The target is a YjgF-like protein, with this sequence: MSEIKKVSTANACPPAGPYSQAIIAGPSIFVSGQIPADTKGNLIEGSIADKTKMCCENIKGILTEAGVGLDRVVKVNVFLDDMAHFAEMNGVFEQYFSHKPARSCVAVKQLPKGVPVEIECIAYNGTSAKL

Our starting binder is a nanobody, numbered sequentially along its chain: QVQLVESGGGLVQAGGSLRLSCAASGSISSFSSVGWYRQAPGKQRELVAVIFSSGSTFYADSVEGRSTISSDNAKNTVYLQLSSLKPEDTAVYYCNAKSLLDPLLQEMEEYWGQGTQVTVSS

Co-folded model of the target and the binder:
Amino acid sequence: MSEIKKVSTANACPPAGPYSQAIIAGPSIFVSGQIPADTKGNLIEGSIADKTKMCCENIKGILTEAGVGLDRVVKVNVFLDDMAHFAEMNGVFEQYFSHKPARSCVAVKQLPKGVPVEIECIAYNGTSAKL
Amino acid sequence: QVQLVESGGGLVQAGGSLRLSCAASGSISSFSSVGWYRQAPGKQRELVAVIFSSGSTFYADSVEGRSTISSDNAKNTVYLQLSSLKPEDTAVYYCNAKSLLDPLLQEMEEYWGQGTQVTVSS
């Protein structure tokens, strides 16, 4: 009946507040910002590369539950605590998003729980025109 | 002008090991990352391993647990140790280096070596 559906999976970081892991709205899938936390909600320790990987794995788990792969991601927002982390984040990012979606990357004043990286995205599960 | 020269490739039996070397003409400490990619015939080039200027490393799933990337800044050389080699590891292996030119503009510069062939026989 409604074209709006909530996505929930145990294969990604559980929500820590009044939000869903993702929302399906018609052909579009809006994934909440993912921080470097495991499927139990615990922040991981490690490098910027490790933390970026965890954010991407959470997105992958959520999108898999929604029925699509990462190749359907069309827009990504990357939030860093410091642009000095850009190159290391970017090196991991390109392995998960090799199809080169639209992207914004910015440094912000603060991120949840003091994490150095958070990533959100929009995926498209509609029919693609071939040009 | 940055030049990257790979060495250490060759023919090896399955289950064997190789160490690949990537020698840079300049200081490797000036790069944001140095890594190894590979391309098998008819396949797309794929990451094998990368070491970042922070010292952090990232490995492709296909080689995790069977590879180690390391750097020797005094020799301006990055090494890739591959072990438990499989026929599917057969490829041309390329060294890649990236520099962050301007973090505010998100500008990166990229350099490639000529490649070294690794052939794993069964």

All structures and effects on binding here come from computed models of the complex, not from measurements.

We begin by changing the binder's Ser54 to Tyr and Pro103 to Tyr, and the mutant comes out far behind the start in the prediction. Ser54, in CDR2, hydrogen-bonds to the target's Glu88, while Pro103, in CDR3, rests against the target's Met83. With both tyrosines present, the binder cannot be placed reliably. The bulky rings may not fit, but we cannot tell which is responsible.

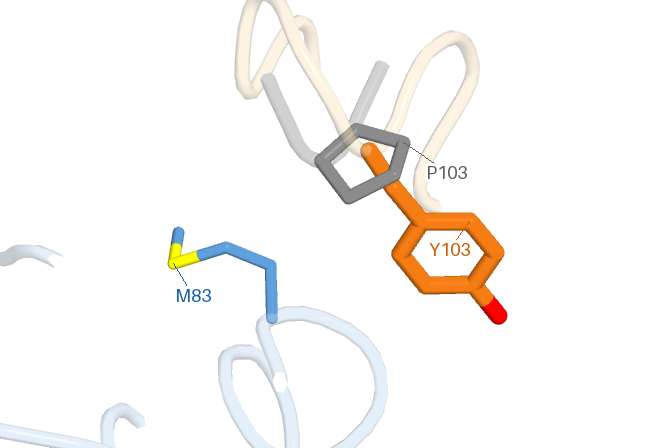
Pro103 to Tyr is laid onto the earlier pose, with the old side chain gray, the new one orange and the target's Met83 blue. Each close-up shows one of several predicted models, with close polar atoms joined by dashes; the text follows the consensus of the predictions, so the two can differ.

Next, in CDR3, we take Gln106 to Glu and Met108 to Leu. This mutant ranks far below the starting design, which remains our incumbent, the best so far. Gln106 lies against the target's Met83 and Phe86 and hydrogen-bonds to its Cys105 backbone, and Met108 covers the target's Phe86 and Ala87. Glutamate lacks the amide's hydrogen-bond donor, and leucine is shorter and branched. Either could explain why no dependable pose emerges.

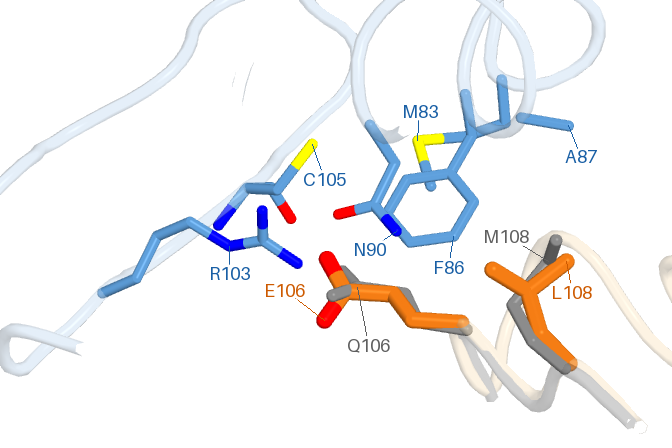
Gln106 to Glu and Met108 to Leu appear with target residues including Met83, Phe86, Ala87 and Cys105.

With Phe52 to Leu and Phe58 to Pro, in CDR2, predicted binding is far weaker. In the incumbent, Phe52 sits on the target's Ala49, Glu88 and Gly91, and Phe58 on its Lys53, Val92 and Gln95, all helical residues. The mutant's placement is uncertain, plausibly because it loses both broad rings, and proline may also distort the backbone.

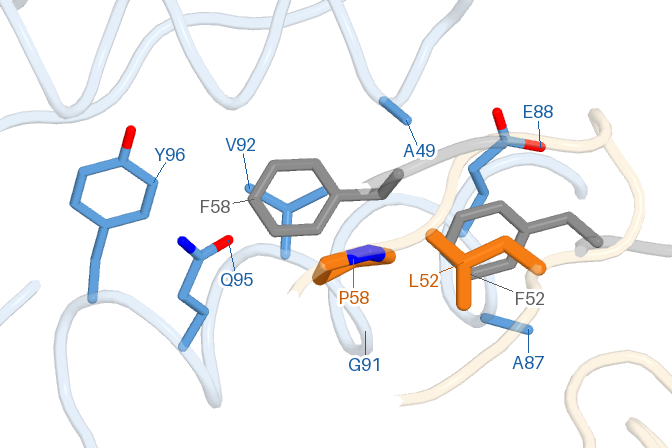
Phe52 to Leu and Phe58 to Pro are shown with target residues including Ala49, Glu88, Gly91, Val92 and Gln95.

Now take Ser99 to Arg, in CDR3. It comes out ahead in the prediction and becomes the incumbent. Neither serine nor arginine keeps a consistent contact with the target, so although we have added length and positive charge, the contacts do not explain the gain.

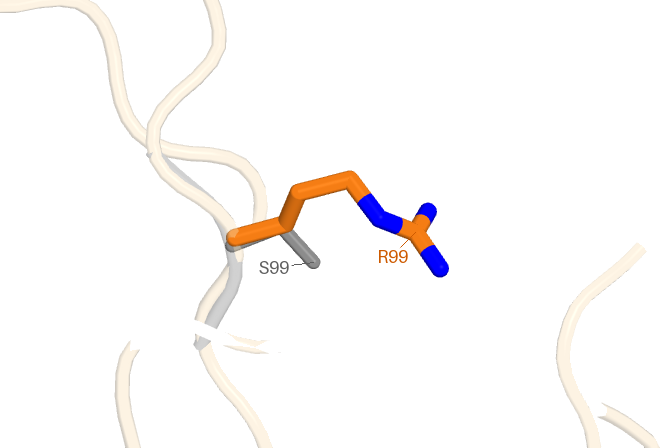
Ser99 to Arg is shown with no target residue near enough to draw.

On that background we change Phe58 to Trp and Gln106 to Ile, and the mutant ranks far lower. Tryptophan may be too large for the place Phe58 occupies against the target's Lys53, Val92 and Gln95. Isoleucine's side chain cannot make glutamine's hydrogen bond to the target's Cys105 backbone. Without a trustworthy pose, both explanations remain guesses.

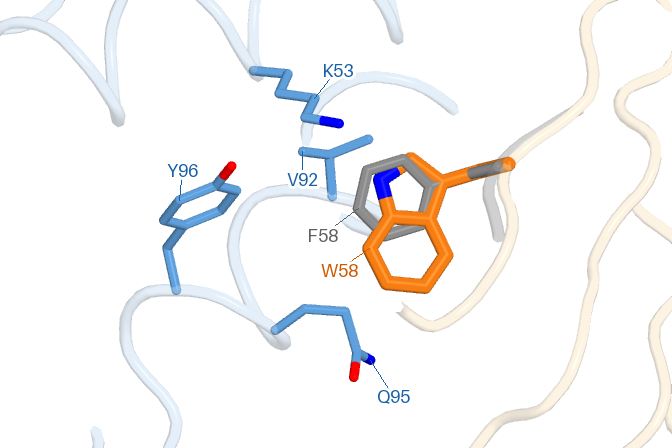
Phe58 to Trp is drawn beside the target's Lys53, Val92, Gln95 and Tyr96.

What about Lys98 to His with Met108 to Tyr? This CDR3 pair falls behind the incumbent in the prediction. Lys98 forms a salt bridge with the target's Glu94, whereas histidine, shorter and mostly uncharged, finds no lasting partner. Tyr108 keeps methionine's contacts with the target's Phe86 and Ala87, though the binder's Gln106 comes away from the target's Met83. The lost salt bridge is a likely cause, but it is not tested alone.

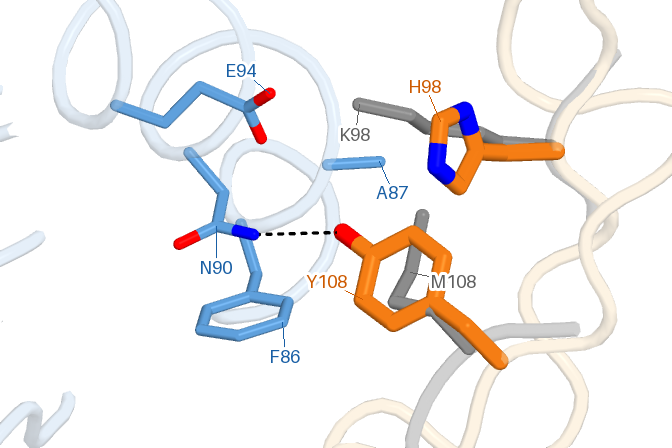
Lys98 to His and Met108 to Tyr appear with the target's Phe86, Ala87, Asn90 and Glu94.

We turn to Ser56 to Ala with Leu100 to Tyr, a mutant predicted to bind more tightly. In CDR3, Tyr100 keeps leucine's packing against the target's Phe86 and Ala87 and adds a hydrogen bond to its Asn90. A ring tipped with a hydroxyl seems well suited to this nonpolar patch with a polar neighbor. In CDR2, Ala56 gives up serine's hydrogen bond to the target's Glu88 and only grazes the surface.

Elsewhere, the binder's framework Glu64 gains a salt bridge to the target's Lys53. Meanwhile Gln106 loses its contacts with the target's Met83 and Cys105, and Met108 loses the target's Ala87. We cannot divide the credit, and both substitutions join Arg99 in the incumbent.

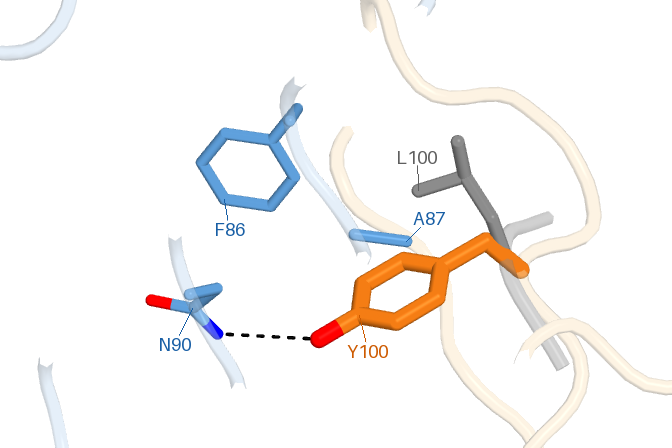
Leu100 to Tyr is shown with the target's Phe86, Ala87 and Asn90.

Changing Phe52 to Leu and Pro103 to Gly puts the next mutant far behind in the prediction. The incumbent's Phe52 now spans the target's Ala49, Glu88, Gly91 and Val92, while Pro103 only brushes its Met83. The mutant has no reliable pose. Losing the ring seems the likelier cause, although glycine could also loosen CDR3.

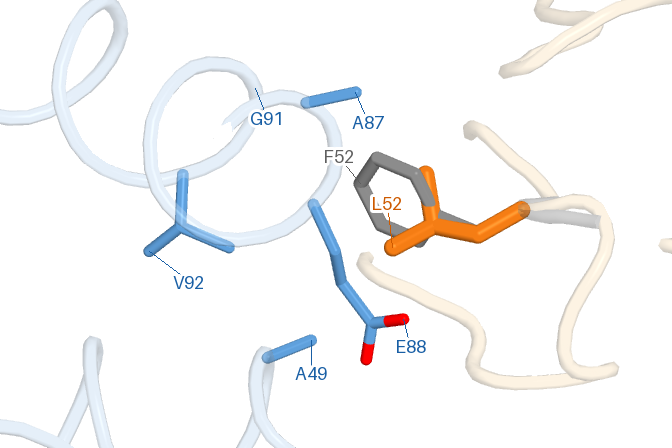
Phe52 to Leu is laid onto the earlier pose beside the target's Ala49, Ala87, Glu88, Gly91 and Val92.

Pair Phe52 to Leu with Tyr100 to Phe, and the design ranks far lower. Phenylalanine at 100 lacks the hydroxyl that bonds to the target's Asn90, and leucine at 52 offers the target's helices no flat face. The model cannot settle on a placement, as with each mutant carrying Leu52 so far. That casts suspicion on the leucine without isolating it.

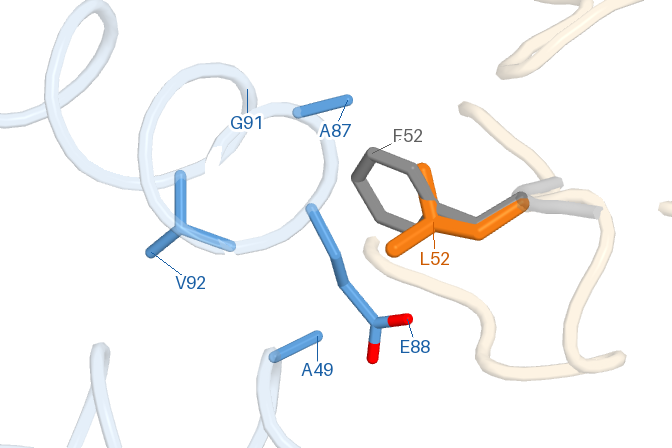
Phe52 to Leu is superimposed on the earlier pose, with the target's Ala49, Ala87, Glu88, Gly91 and Val92.

Now we change Ala56 to Gly and Leu104 to Ala. The mutant ranks higher, and we carry both substitutions forward. Contacts hardly change: position 56 still skims the target's Ser47 and Glu88, though no longer Ala49, and position 104, in CDR3, still skims the target's Met83. Trimming these peripheral side chains may help the loops settle, but the contacts offer no clear explanation.

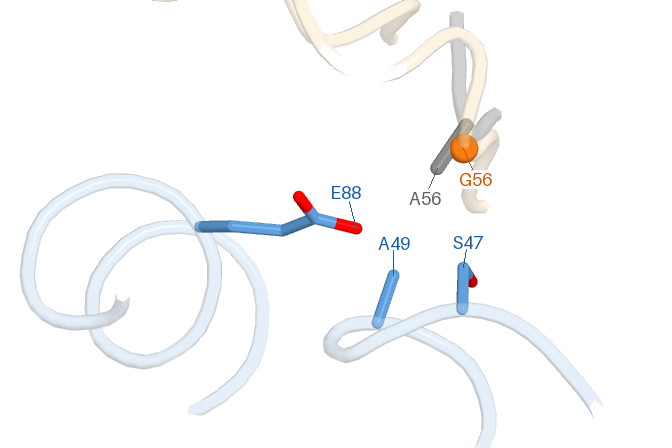
Ala56 to Gly appears beside the target's Ser47, Ala49 and Glu88.

Tyr100 to Thr, on its own, is predicted to bind more weakly than the incumbent. Tyrosine's packing against the target's Phe86 and Ala87 and its hydrogen bond to Asn90 give way to a glancing contact with Ala87. Threonine has a hydroxyl too, but is probably too short to deliver it or to cover the patch.

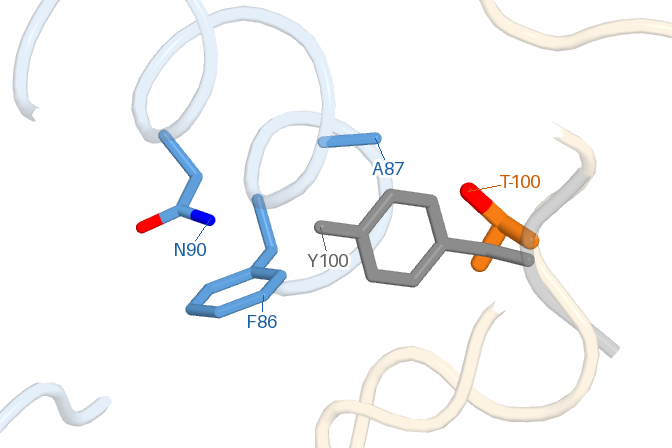
Tyr100 to Thr is drawn with the target's Phe86, Ala87 and Asn90.

With Pro103 to Ala, the prediction is about level, and the incumbent stays. Proline only grazes the target's Met83 and Phe86 at this stage, and alanine has no persistent contact. Those light touches, and proline's rigidity, apparently contribute little here.

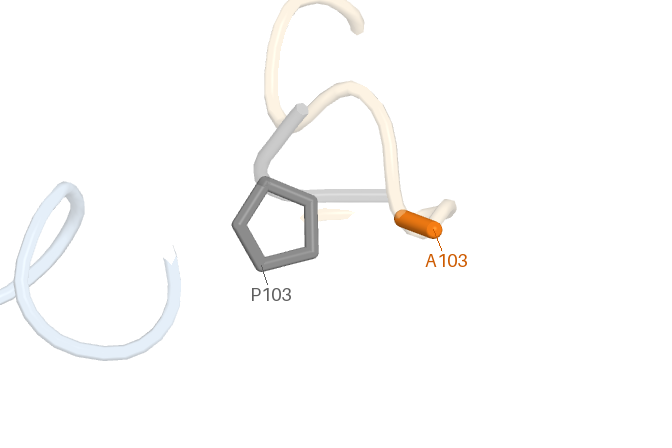
Pro103 to Ala is shown with the old binder laid onto the new pose and no target residue close enough to draw.

In CDR2, we take Thr57 to Trp and Phe58 to Leu, and the mutant ranks far lower. Thr57 lightly touches the target's Ser47, Ala49 and Asp50, while Phe58 nestles against its Lys53, Val92, Gln95 and Tyr96. Tryptophan might crowd the first site, or leucine underfill the second, but the mutant's pose is too uncertain to say.

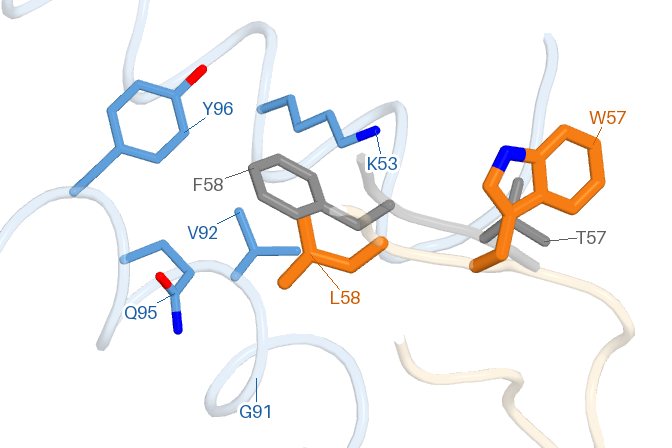
Thr57 to Trp and Phe58 to Leu appear with the target's Lys53, Gly91, Val92, Gln95 and Tyr96.

Next comes Tyr100 to Trp with Ala104 to Leu, which comes out behind in the prediction. Tryptophan still covers the target's Phe86 and Ala87 but makes no hydrogen bond to its Asn90, and the binder's Gln106 loses its packing against Phe86. Leu104, like alanine, just brushes the target's Met83. The missing bond may matter, though this mutant also reverses one substitution from an earlier favorable pair.

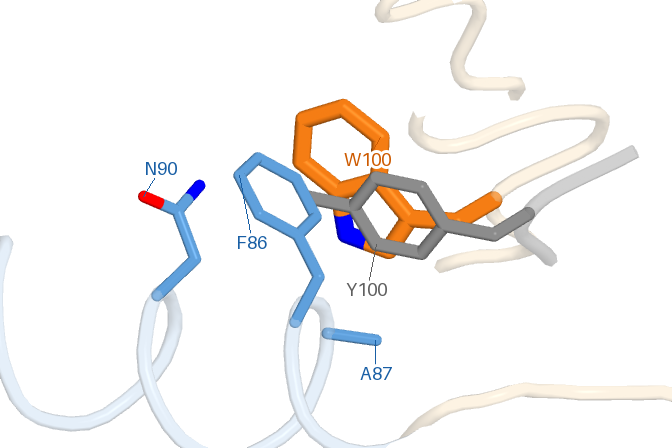
Tyr100 to Trp is shown beside the target's Phe86, Ala87 and Asn90.

For Phe52 to Ile with Tyr100 to Asp, predicted binding is far weaker. We remove one ring from the target's surface around Gly91 and another from its Phe86 and Ala87, and no convincing pose remains. Aspartate also brings a charge to that nonpolar patch, so either substitution could be costly.

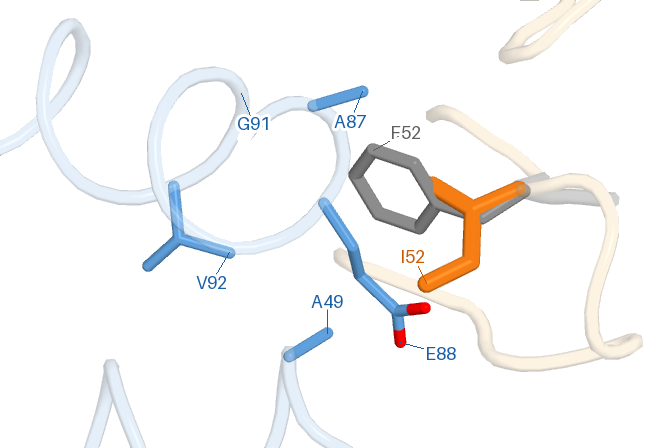
Phe52 to Ile is laid onto the earlier pose near the target's Ala49, Ala87, Glu88, Gly91 and Val92.

Now consider Phe52 to Tyr. It ranks far below the incumbent. Phenylalanine fits against the target's Ala49, Glu88, Gly91 and Val92, and one added hydroxyl is enough to leave the binder without a reliable placement. Presumably this site has no room for the oxygen, or no partner to satisfy it once buried.

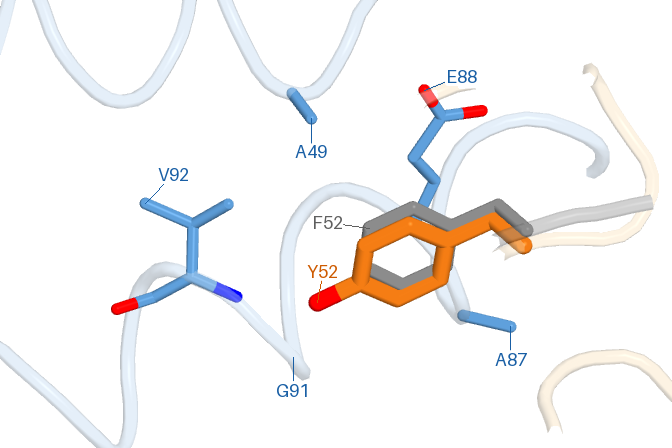
Phe52 to Tyr is drawn with the target's Ala49, Ala87, Glu88, Gly91 and Val92.

The best design overall therefore carries Ser56 to Gly, Ser99 to Arg, Leu100 to Tyr and Leu104 to Ala. It comes out far ahead of the start in the prediction, with a confidently modelled interface.

Here is its sequence: QVQLVESGGGLVQAGGSLRLSCAASGSISSFSSVGWYRQAPGKQRELVAVIFSSGGTFYADSVEGRSTISSDNAKNTVYLQLSSLKPEDTAVYYCNAKRYLDPALQEMEEYWGQGTQVTVSS

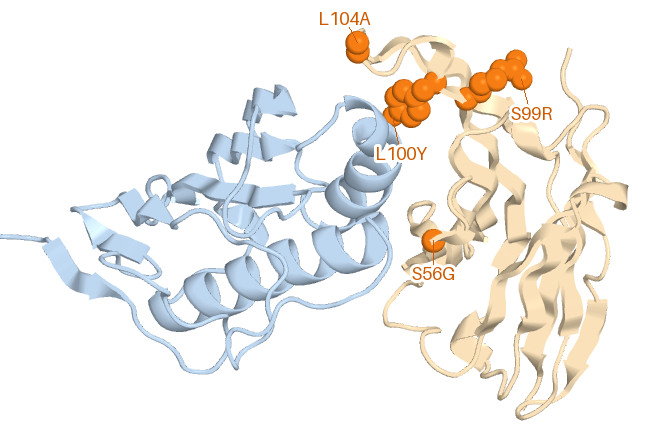
The whole final complex shows the target in pale blue and the binder in pale orange, with side chains that differ from the start as orange spheres.

So what does this target want? The predictions favor aromatic side chains against its helices. They favor phenylalanine at binder position 52, over the target's Ala49, Glu88, Gly91 and Val92. They probably favor it at 58 too, against the target's Lys53, Val92, Gln95 and Tyr96, although that position is never changed alone. At 100 they prefer tyrosine, which covers the target's Phe86 and Ala87 while reaching its Asn90.

Around these rings, the favored design has complementary polar groups: the binder's Lys98, Glu64 and Ser54 meet the target's Glu94, Lys53 and Glu88, respectively. The binder's Leu47 and Gln106 add packing against the target's Gln95 and Phe86. Arginine at 99, and small residues at 56 and 104 taken together, are favored for less clear reasons, while 103 tolerates alanine. The predictions argue against adding a hydroxyl at 52 or shrinking 100 and, from paired substitutions only, against aliphatic replacements at 52 and 58 or giving up the positive charge at 98.